Mutating a minibinder against V-type ATP synthase subunit D

The target is V-type ATP synthase subunit D from Nitrospirota.

Target sequence: MRERISPNRMNLLNLRSQIATAERGAGILEDKRSALVKKLMSVYKEVISERYDLRGKMQDAASDLFYALGIEGREGVLSAAFAAKREVSVEVTERNVWGVRFPEIHHDTMLRRLDARGYAFMTVSGTVDAAAKRFEILLDTLLMAASDESYMRRIGHEVRKTARRINAINELIIPRRKEQLQYISRALEEREREDILRLKKLKKG

Starting binder sequence: MSEKEKAKQQLEEQYKALKPLVAIVLTRMLGSGDDDDDDLEELKEEILELALRAYDETAEDIIEDFEEAMNN

Predicted structure:
Amino acid sequence: MRERISPNRMNLLNLRSQIATAERGAGILEDKRSALVKKLMSVYKEVISERYDLRGKMQDAASDLFYALGIEGREGVLSAAFAAKREVSVEVTERNVWGVRFPEIHHDTMLRRLDARGYAFMTVSGTVDAAAKRFEILLDTLLMAASDESYMRRIGHEVRKTARRINAINELIIPRRKEQLQYISRALEEREREDILRLKKLKKG
Amino acid sequence: MSEKEKAKQQLEEQYKALKPLVAIVLTRMLGSGDDDDDDLEELKEEILELALRAYDETAEDIIEDFEEAMNN
């Protein structure tokens, strides 16, 4: 059921102002959506390239891990991994681009010198060291890619959210206000006609 | 089962068995679960998920390359 508004001059002007405000709001949101889509397309190409690079790095890491398993066995690889365990040193900051907030990762290089890996150089086979190097390179690639993928997902979410708001304004709010405006305009015209007829009767009389 | 198909199945089983070890190594390097910052832990989980998907795709490629080599 449509909401009925008292037909008077003030309500007519208020509805016109509300429609104008809604149209400006939709325009601003359309500009925001357009800018976000342009940025999304710019980032998309980089994300695809990073996925190809990640795949190559994973292939290298898995291959060297297979060889290390063949020489040292599962127990030897796990023992070296536990002895070399180091938490990745990362700094996460928040970056705000076009109103989209996302984590940005800053980290030291994961590729470490041989003696920095925490296991005795002379007691570990070269295959374990090669695997460790591949995994450090892999983690560097993963950390560089994570911020970009998070950013792309957050931009995509904001694009969908903005599109929904634009649609609500254009398909629900503006048409409803225009219907109310049409109702009031007709009611005021009808009142004006009746007033004219009454004045004509009084003038004859 | 052909000798080629047995070799392929063995390779597939090896990559399937290796995957938990890859996950363990990456989890330890990332320090996942050691931080009380919820946003950072969510990011570490996303990184691990990305890596394990890449592992599955890489394993498929390696097995495919093995089949091509055995056919030539």
């Amino acid at each position: 059921m449509r909401e009925r508004i008292s037909p008077n001059r003030m309500n007519l002007l208020n509805l016109r102002s509300q429609i104008a405000t809604a149209e400006r709001g939709a325009g601003i949101l359309e500009d925001k959506r357009s800018a976000l889509v342009k940025k999304l397309m710019s980032v998309y190409k980089e994300v695809i390239s990073e996925r190809y690079d990640l795949r190559g790095k994973m292939q290298d890491a898995a291959s060297d891990l297979f060889y290390a398993l063949g020489i040292e066995g599962r127990e030897g690889v796990l023992s070296a991994a536990f002895a070399a365990k180091r938490e990745v040193s990362v700094e996460v900051t928040e970056r705000n681009v076009w109103g989209v907030r996302f984590p940005e990762i800053h980290h030291d290089t994961m590729l470490r010198r041989l003696d920095a890996r925490g296991y005795a150089f002379m007691t570990v086979s070269g295959t374990v060291d090669a695997a460790a190097k591949r995994f450090e390179i892999l983690l560097d690639t993963l950390l560089m890619a994570a911020s970009d993928e998070s950013y792309m997902r957050r931009i995509g979410h904001e694009v969908r959210k903005t599109a929904r708001r634009i649609n609500a304004i254009n398909e629900l709010i503006i048409p409803r206000r225009k219907e109310q405006l049409q109702y009031i305009s007709r009611a005021l015209e009808e009142r004006e006609r009746e007033d004219i007829l009454r004045l004509k009767k009084l003038k004859k009389g | 089962m052909s000798e080629k198909e047995k070799a392929k199945q063995q390779l597939e089983e090896q990559y399937k068995a290796l995957k938990p070890l890859v996950a363990i190594v990456l989890t330890r390097m990332l320090g996942s679960g050691d931080d009380d910052d919820d946003d950072l832990e969510e990011l570490k989980e996303e990184i691990l998920e990305l890596a394990l998907r890449a592992y599955d795709e890489t394993a498929e490629d390696i097995i495919e390359d093995f089949e091509e080599a055995m056919n030539n």

All structures and outcomes here are computed predictions, and none has been checked by experiment.

1. Problem: The first mutant changes Ala51 to Tyr and Ile62 to Ala, both in binder helix 2. How does it compare with the start? Solution: It comes out far behind in the prediction. Ala51 originally rests against target Leu142, and Ile62 against target Gln59. Tyrosine may be too bulky here, but the mutant cannot be placed reliably on the target, and neither mutation is isolated. The start remains the running best.

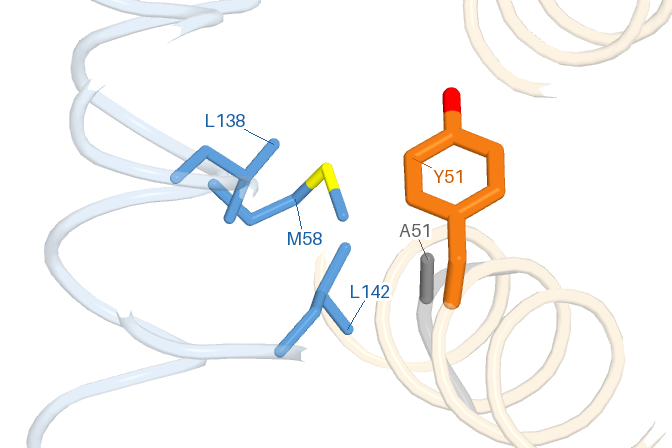
Binder Ala51 to Tyr near target Met58, Leu138 and Leu142, with the old side chain gray, the new one orange and target residues blue. Dashes in these pictures mark polar contacts in a single prediction; the text goes by what most predictions agree on, which may be fewer bonds.

2. Problem: What follows from Asp34 to His in the binder's loop, with Leu50 to Arg in helix 2? Solution: Predicted affinity is lower, and both are dropped. Asp34 had a salt bridge to target Lys85, while Leu50 lay against target Leu54 and Leu142. Removing the acid or putting a charge among leucines could each hurt, but the new arrangement is too uncertain to tell.

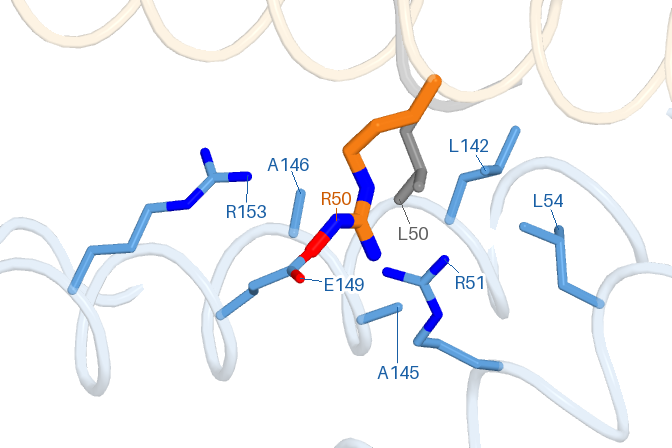
Binder Leu50 to Arg near target Leu54, Leu142 and Glu149.

3. Problem: How does Ile24 to Glu in binder helix 1 fare? Solution: It is predicted to bind better and becomes the running best. Isoleucine had no lasting partner, whereas glutamate meets target Leu78, presumably through its carbon stem. Binder Arg28 now leans on that leucine and hydrogen-bonds to its backbone, and binder Val25 reaches target Ala81. A closer fit of helix 1 may outweigh binder Ile47 losing target Ala146.

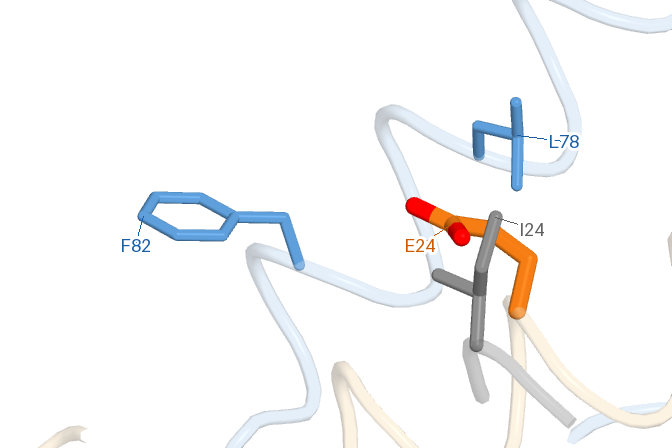
Binder Ile24 to Glu beside target Leu78 and Phe82.

4. Problem: What does Lys44 to Tyr do in binder helix 2? Solution: The mutant ranks lower and is discarded. Lysine only grazed target Val88, and tyrosine finds no stable partner. Binder Glu24 gains a salt bridge to target Arg74, while binder Asp34 loses its bridge to target Lys85. This exchange does not clearly explain the decline.

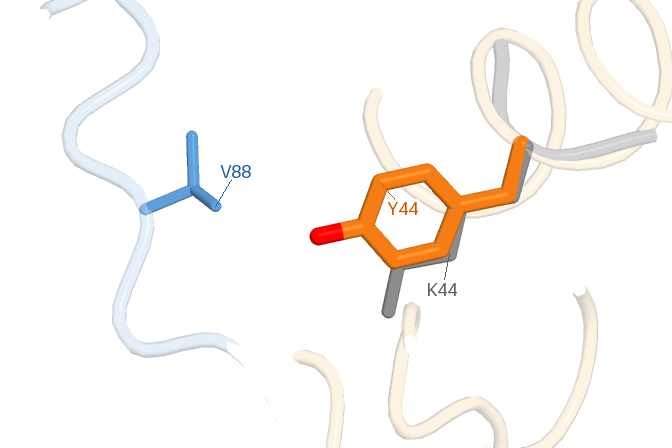
Binder Lys44 to Tyr near target Val88.

5. Problem: Binder helix 2 next receives Leu40 to Val. What happens? Solution: Predicted affinity is about the same, so leucine stays. Slight contact with target Val88 gives way to packing against target Val90. Binder Met29 also meets target Ala81, and binder Thr58 hydrogen-bonds to the backbone of target Arg55. Added contacts need not mean a better design.

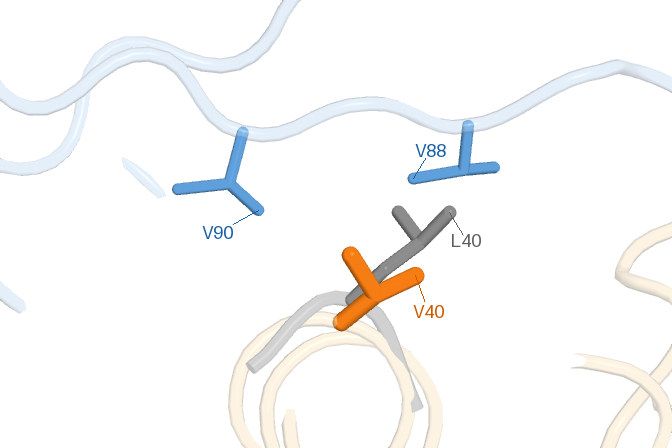
Binder Leu40 to Val beside target Val88 and Val90.

6. Problem: What is the effect of Arg28 to Trp in binder helix 1? Solution: It is predicted to diminish binding, so arginine stays. Arginine lay across target Leu78, Ala81 and Phe82 and hydrogen-bonded to the Leu78 backbone; tryptophan retains only Phe82. Binder Val25 also loses target Ala81, and binder Met29 its backbone hydrogen bond with target Arg86. A rigid ring probably cannot reproduce arginine's flexible reach.

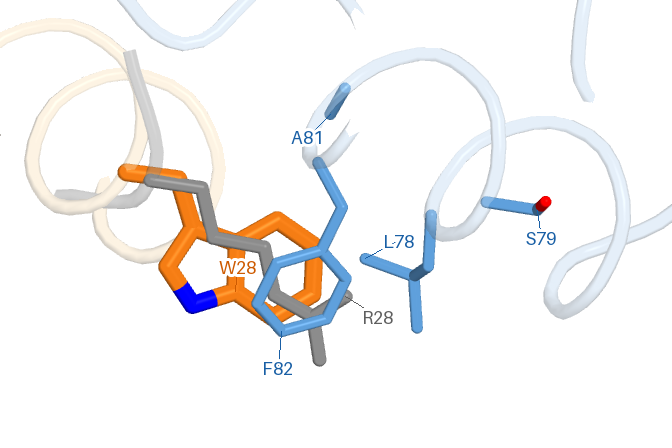
Binder Arg28 to Trp near target Leu78, Ala81 and Phe82.

7. Problem: How does the binder respond to Leu30 to His in helix 1, together with Ile62 to Ala? Solution: It is predicted to bind worse, and neither is kept. Histidine still meets target Leu139, though it is more polar, while alanine falls short of target Gln59. Binder Met29, Asp34 and Leu50 lose links to target Arg86, Lys85 and Leu54, respectively. Either mutation could be responsible.

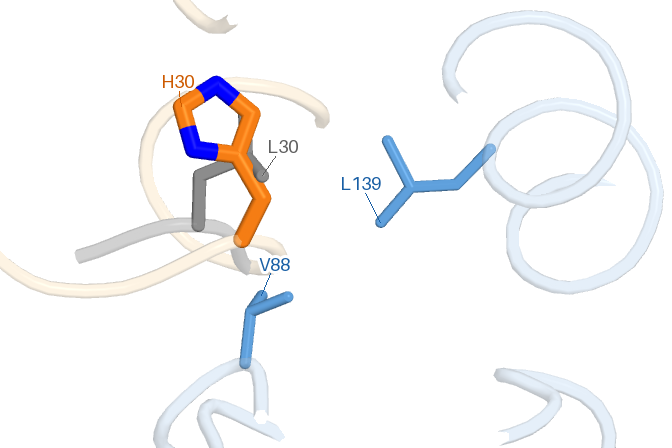
Binder Leu30 to His near target Val88 and Leu139.

8. Problem: Where does Asp61 to Gln, in binder helix 2, rank? Solution: It is roughly level with the running best, which stands. The salt bridge to target Arg55 fades to a glancing touch, suggesting that it contributes little at this stage, perhaps because water competes for both charges.

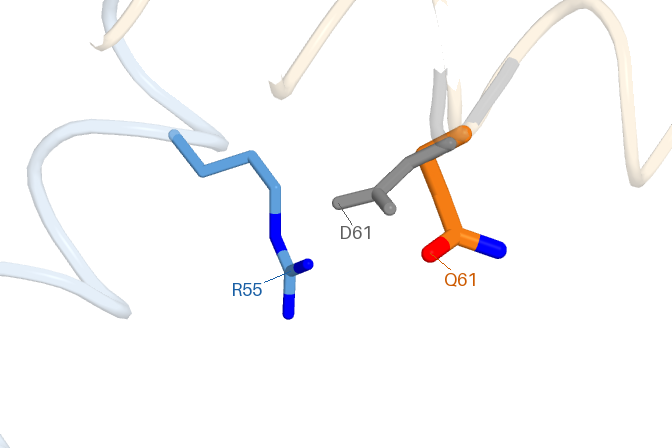
Binder Asp61 to Gln beside target Arg55.

9. Problem: What comes of Leu50 to Trp in binder helix 2? Solution: It falls behind in the prediction and is dropped. Both side chains meet target Leu54, Leu142 and Ala145, but tryptophan exchanges target Ala146 for Glu149, whose salt bridge to binder Arg53 disappears. The large ring may crowd that pair. A preference for a moderate-sized hydrophobic residue would also fit the earlier arginine mutant.

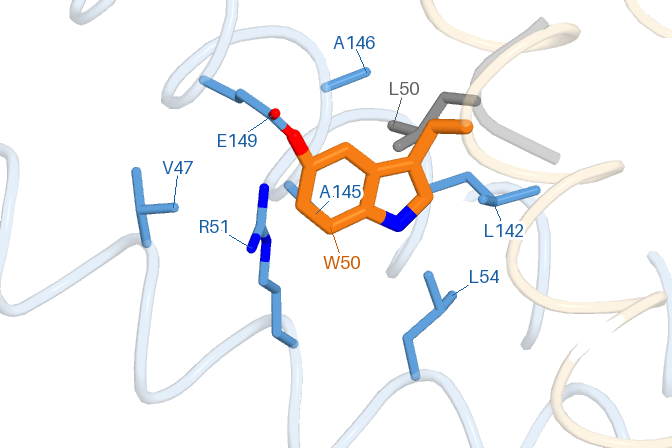
Binder Leu50 to Trp among target Leu54, Leu142, Ala145 and Glu149.

10. Problem: How do Arg53 to Asn and Ile62 to Leu act together in binder helix 2? Solution: They lower predicted affinity and are discarded. Asparagine escapes the like charge of target Arg51 but gives up the salt bridge to target Glu149, and binder Glu46 loses its bridge to target Arg153. Leucine preserves contact with target Gln59. Lost charge pairing is a plausible cause, though the mutations are not separated.

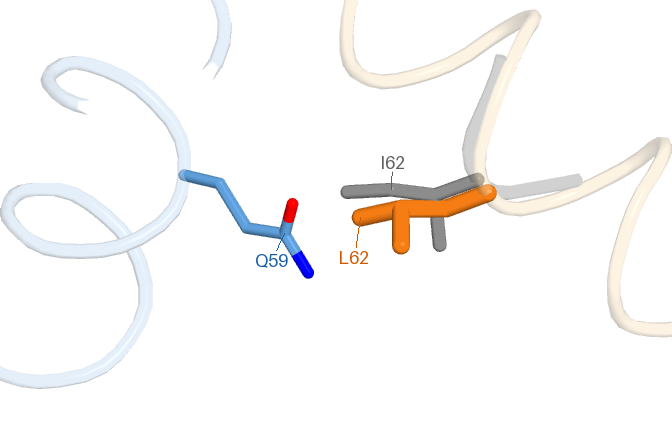
Binder Ile62 to Leu beside target Gln59.

11. Problem: What happens with Met29 to Arg in binder helix 1? Solution: The mutant ranks higher and becomes the running best. Methionine lay against target Phe135, Glu136 and Leu139 and shared a backbone hydrogen bond with target Arg86. Arginine meets target Val88 and Leu139, close to the like charge of Arg86. The binder repositions, bringing its Tyr15 onto target Met58 and Ala62 and its Val25 onto target Leu139. This new seating may explain the gain, although binder Leu21 and Leu26 lose some packing and binder Arg28 its hydrogen bond.

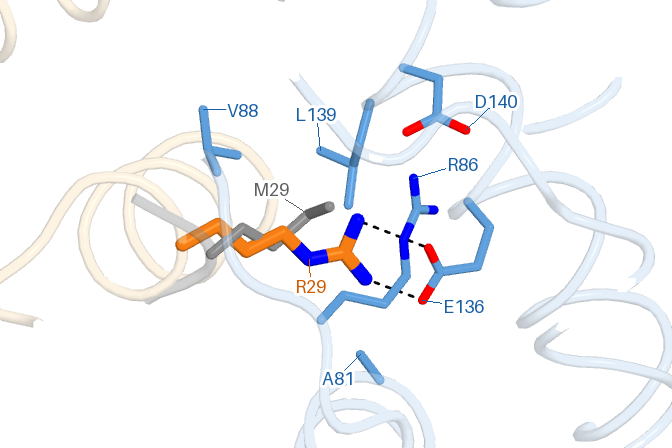
Binder Met29 to Arg, with the old binder overlaid on the new pose, near target Arg86, Val88, Glu136, Leu139 and Asp140.

12. Problem: How does Leu18 to Met in binder helix 1 fare alongside Ile62 to Ala? Solution: Predicted binding is far worse, and both are dropped. Methionine keeps target Ala62 and Leu65 and adds Phe66, while alanine loses target Arg55 and Gln59. The binder moves again, and despite new contacts from its Leu21, Leu26 and Leu30, the recent gains at Tyr15 and Val25 vanish. That reversal may be the cost, but it cannot be assigned to either mutation.

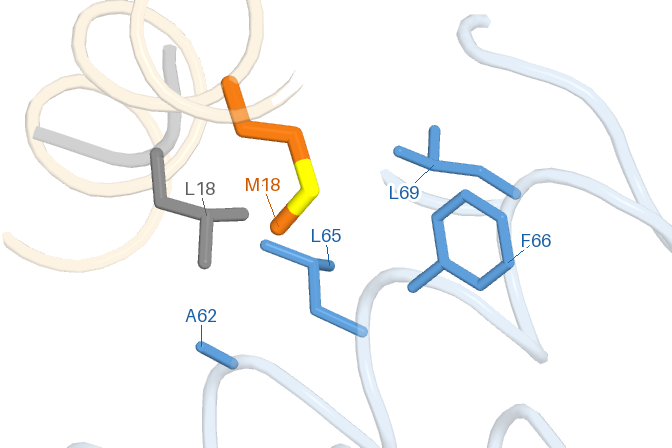
Binder Leu18 to Met near target Ala62, Leu65 and Phe66.

13. Problem: What results from Ile47 to Ala with Ala54 to Gly in binder helix 2? Solution: The prediction hardly changes, and the running best stands. Position 47 loosens its hold on target Ile105 and Ala146, as does position 54 on target Arg51, while binder Arg29 picks up target Met110. The weakened contacts may be dispensable or compensated.

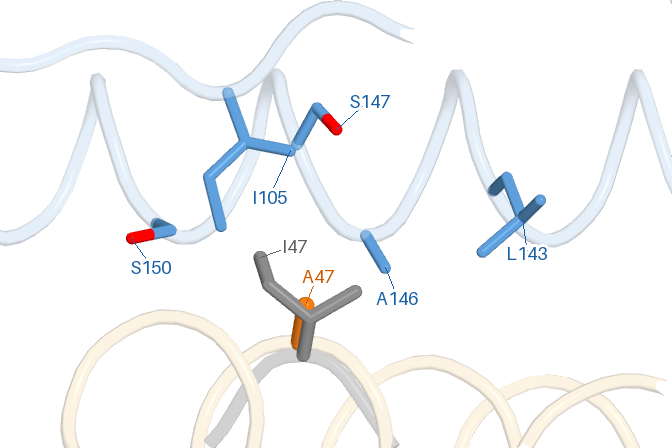
Binder Ile47 to Ala near target Ile105 and Ala146.

14. Problem: The binder receives Glu13 to Phe in helix 1 and Leu43 to Tyr in helix 2. What is the outcome? Solution: The pair is predicted to boost binding and gives the new running best. Glutamate had no regular partner, but phenylalanine settles against target Phe66. Tyrosine extends leucine's contact with target Pro103 to Val92 and Ile105, and binder Ile47 gains target Ser147. Both rings plausibly cover hydrophobic surface, though their separate contributions are unknown.

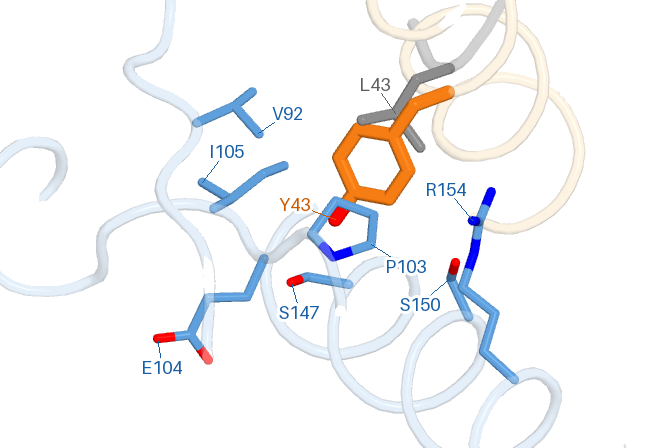
Binder Leu43 to Tyr beside target Val92, Pro103 and Ile105.

15. Problem: What does Leu21 to Asn do in binder helix 1? Solution: It ranks about equally, so leucine stays. Leucine nestled against target Leu78 and Phe135; asparagine merely brushes the latter. Binder Arg28 loses target Phe82, but binder Leu18 reaches target Phe135, which may compensate.

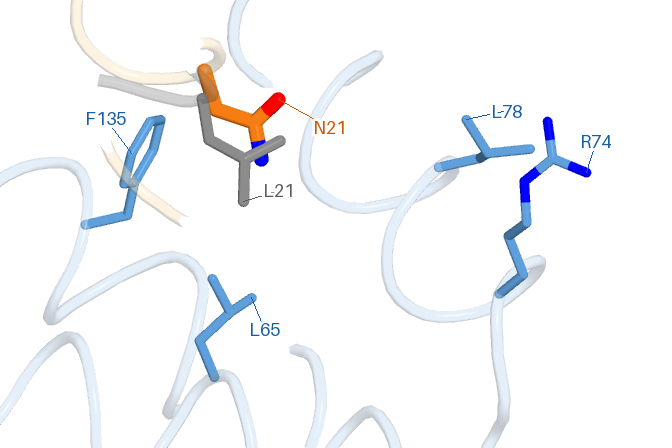
Binder Leu21 to Asn near target Leu78 and Phe135.

16. Problem: How does Ala59 to Thr in binder helix 2 compare? Solution: Predicted affinity is essentially unchanged, and alanine stays. Both side chains only skim target Met58, so this position probably lies at the interface's edge.

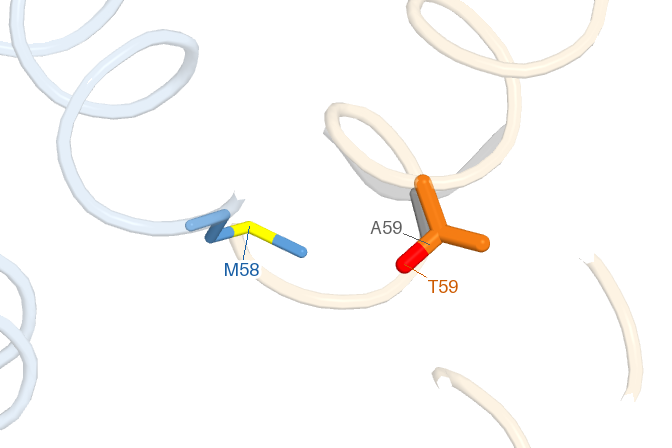
Binder Ala59 to Thr near target Met58.

The best design overall carries Glu13 to Phe, Ile24 to Glu, Met29 to Arg and Leu43 to Tyr. It ranks far higher than the start, with a confidently predicted interface.

Final binder sequence: MSEKEKAKQQLEFQYKALKPLVAEVLTRRLGSGDDDDDDLEEYKEEILELALRAYDETAEDIIEDFEEAMNN

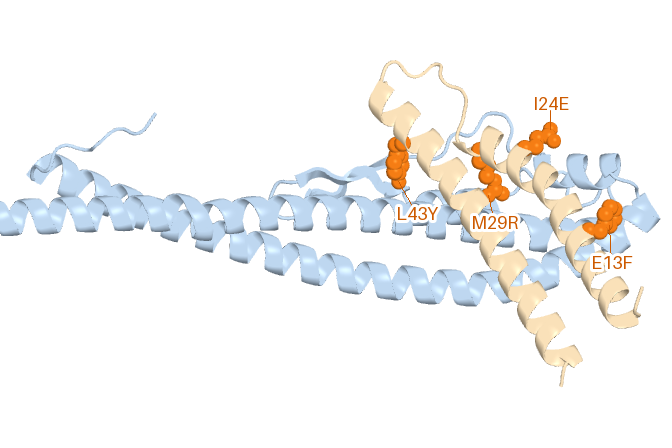
The final complex, with the target pale blue, the binder pale orange and side chains that differ from the start as orange spheres.

The predictions favor a broad hydrophobic face bordered by complementary charges. On binder helix 1, aromatic Phe13 and Tyr15 join Leu18 in covering target Met58, Ala62, Leu65 and Phe66, while aliphatic Val22, Val25, Leu26 and Leu30 cover target Phe135, Leu139 and Leu143. Binder Glu24 and Arg29 each help as single mutations. In the final model, Glu24 adjoins target Phe82, and Arg29 forms salt bridges with target Glu136 and Asp140 and a backbone hydrogen bond with target Val90.

On binder helix 2, the favored design sets aromatic Tyr43 against the target's strands and Leu50 against target Ala146, Glu149 and Ser150. Binder acids face target arginines: Glu46 pairs with Arg154, Glu57 with Arg51, and Asp61 and Asp65 with Arg55.

The predictions disfavor tryptophan at binder positions 28 and 50 and tyrosine at 44. Keeping Ala51, Arg53 and Ile62 looks prudent, although the evidence comes only from paired mutations. Positions 21, 40, 47, 54, 59 and 61 tolerate the substitutions tried, without predicted gain.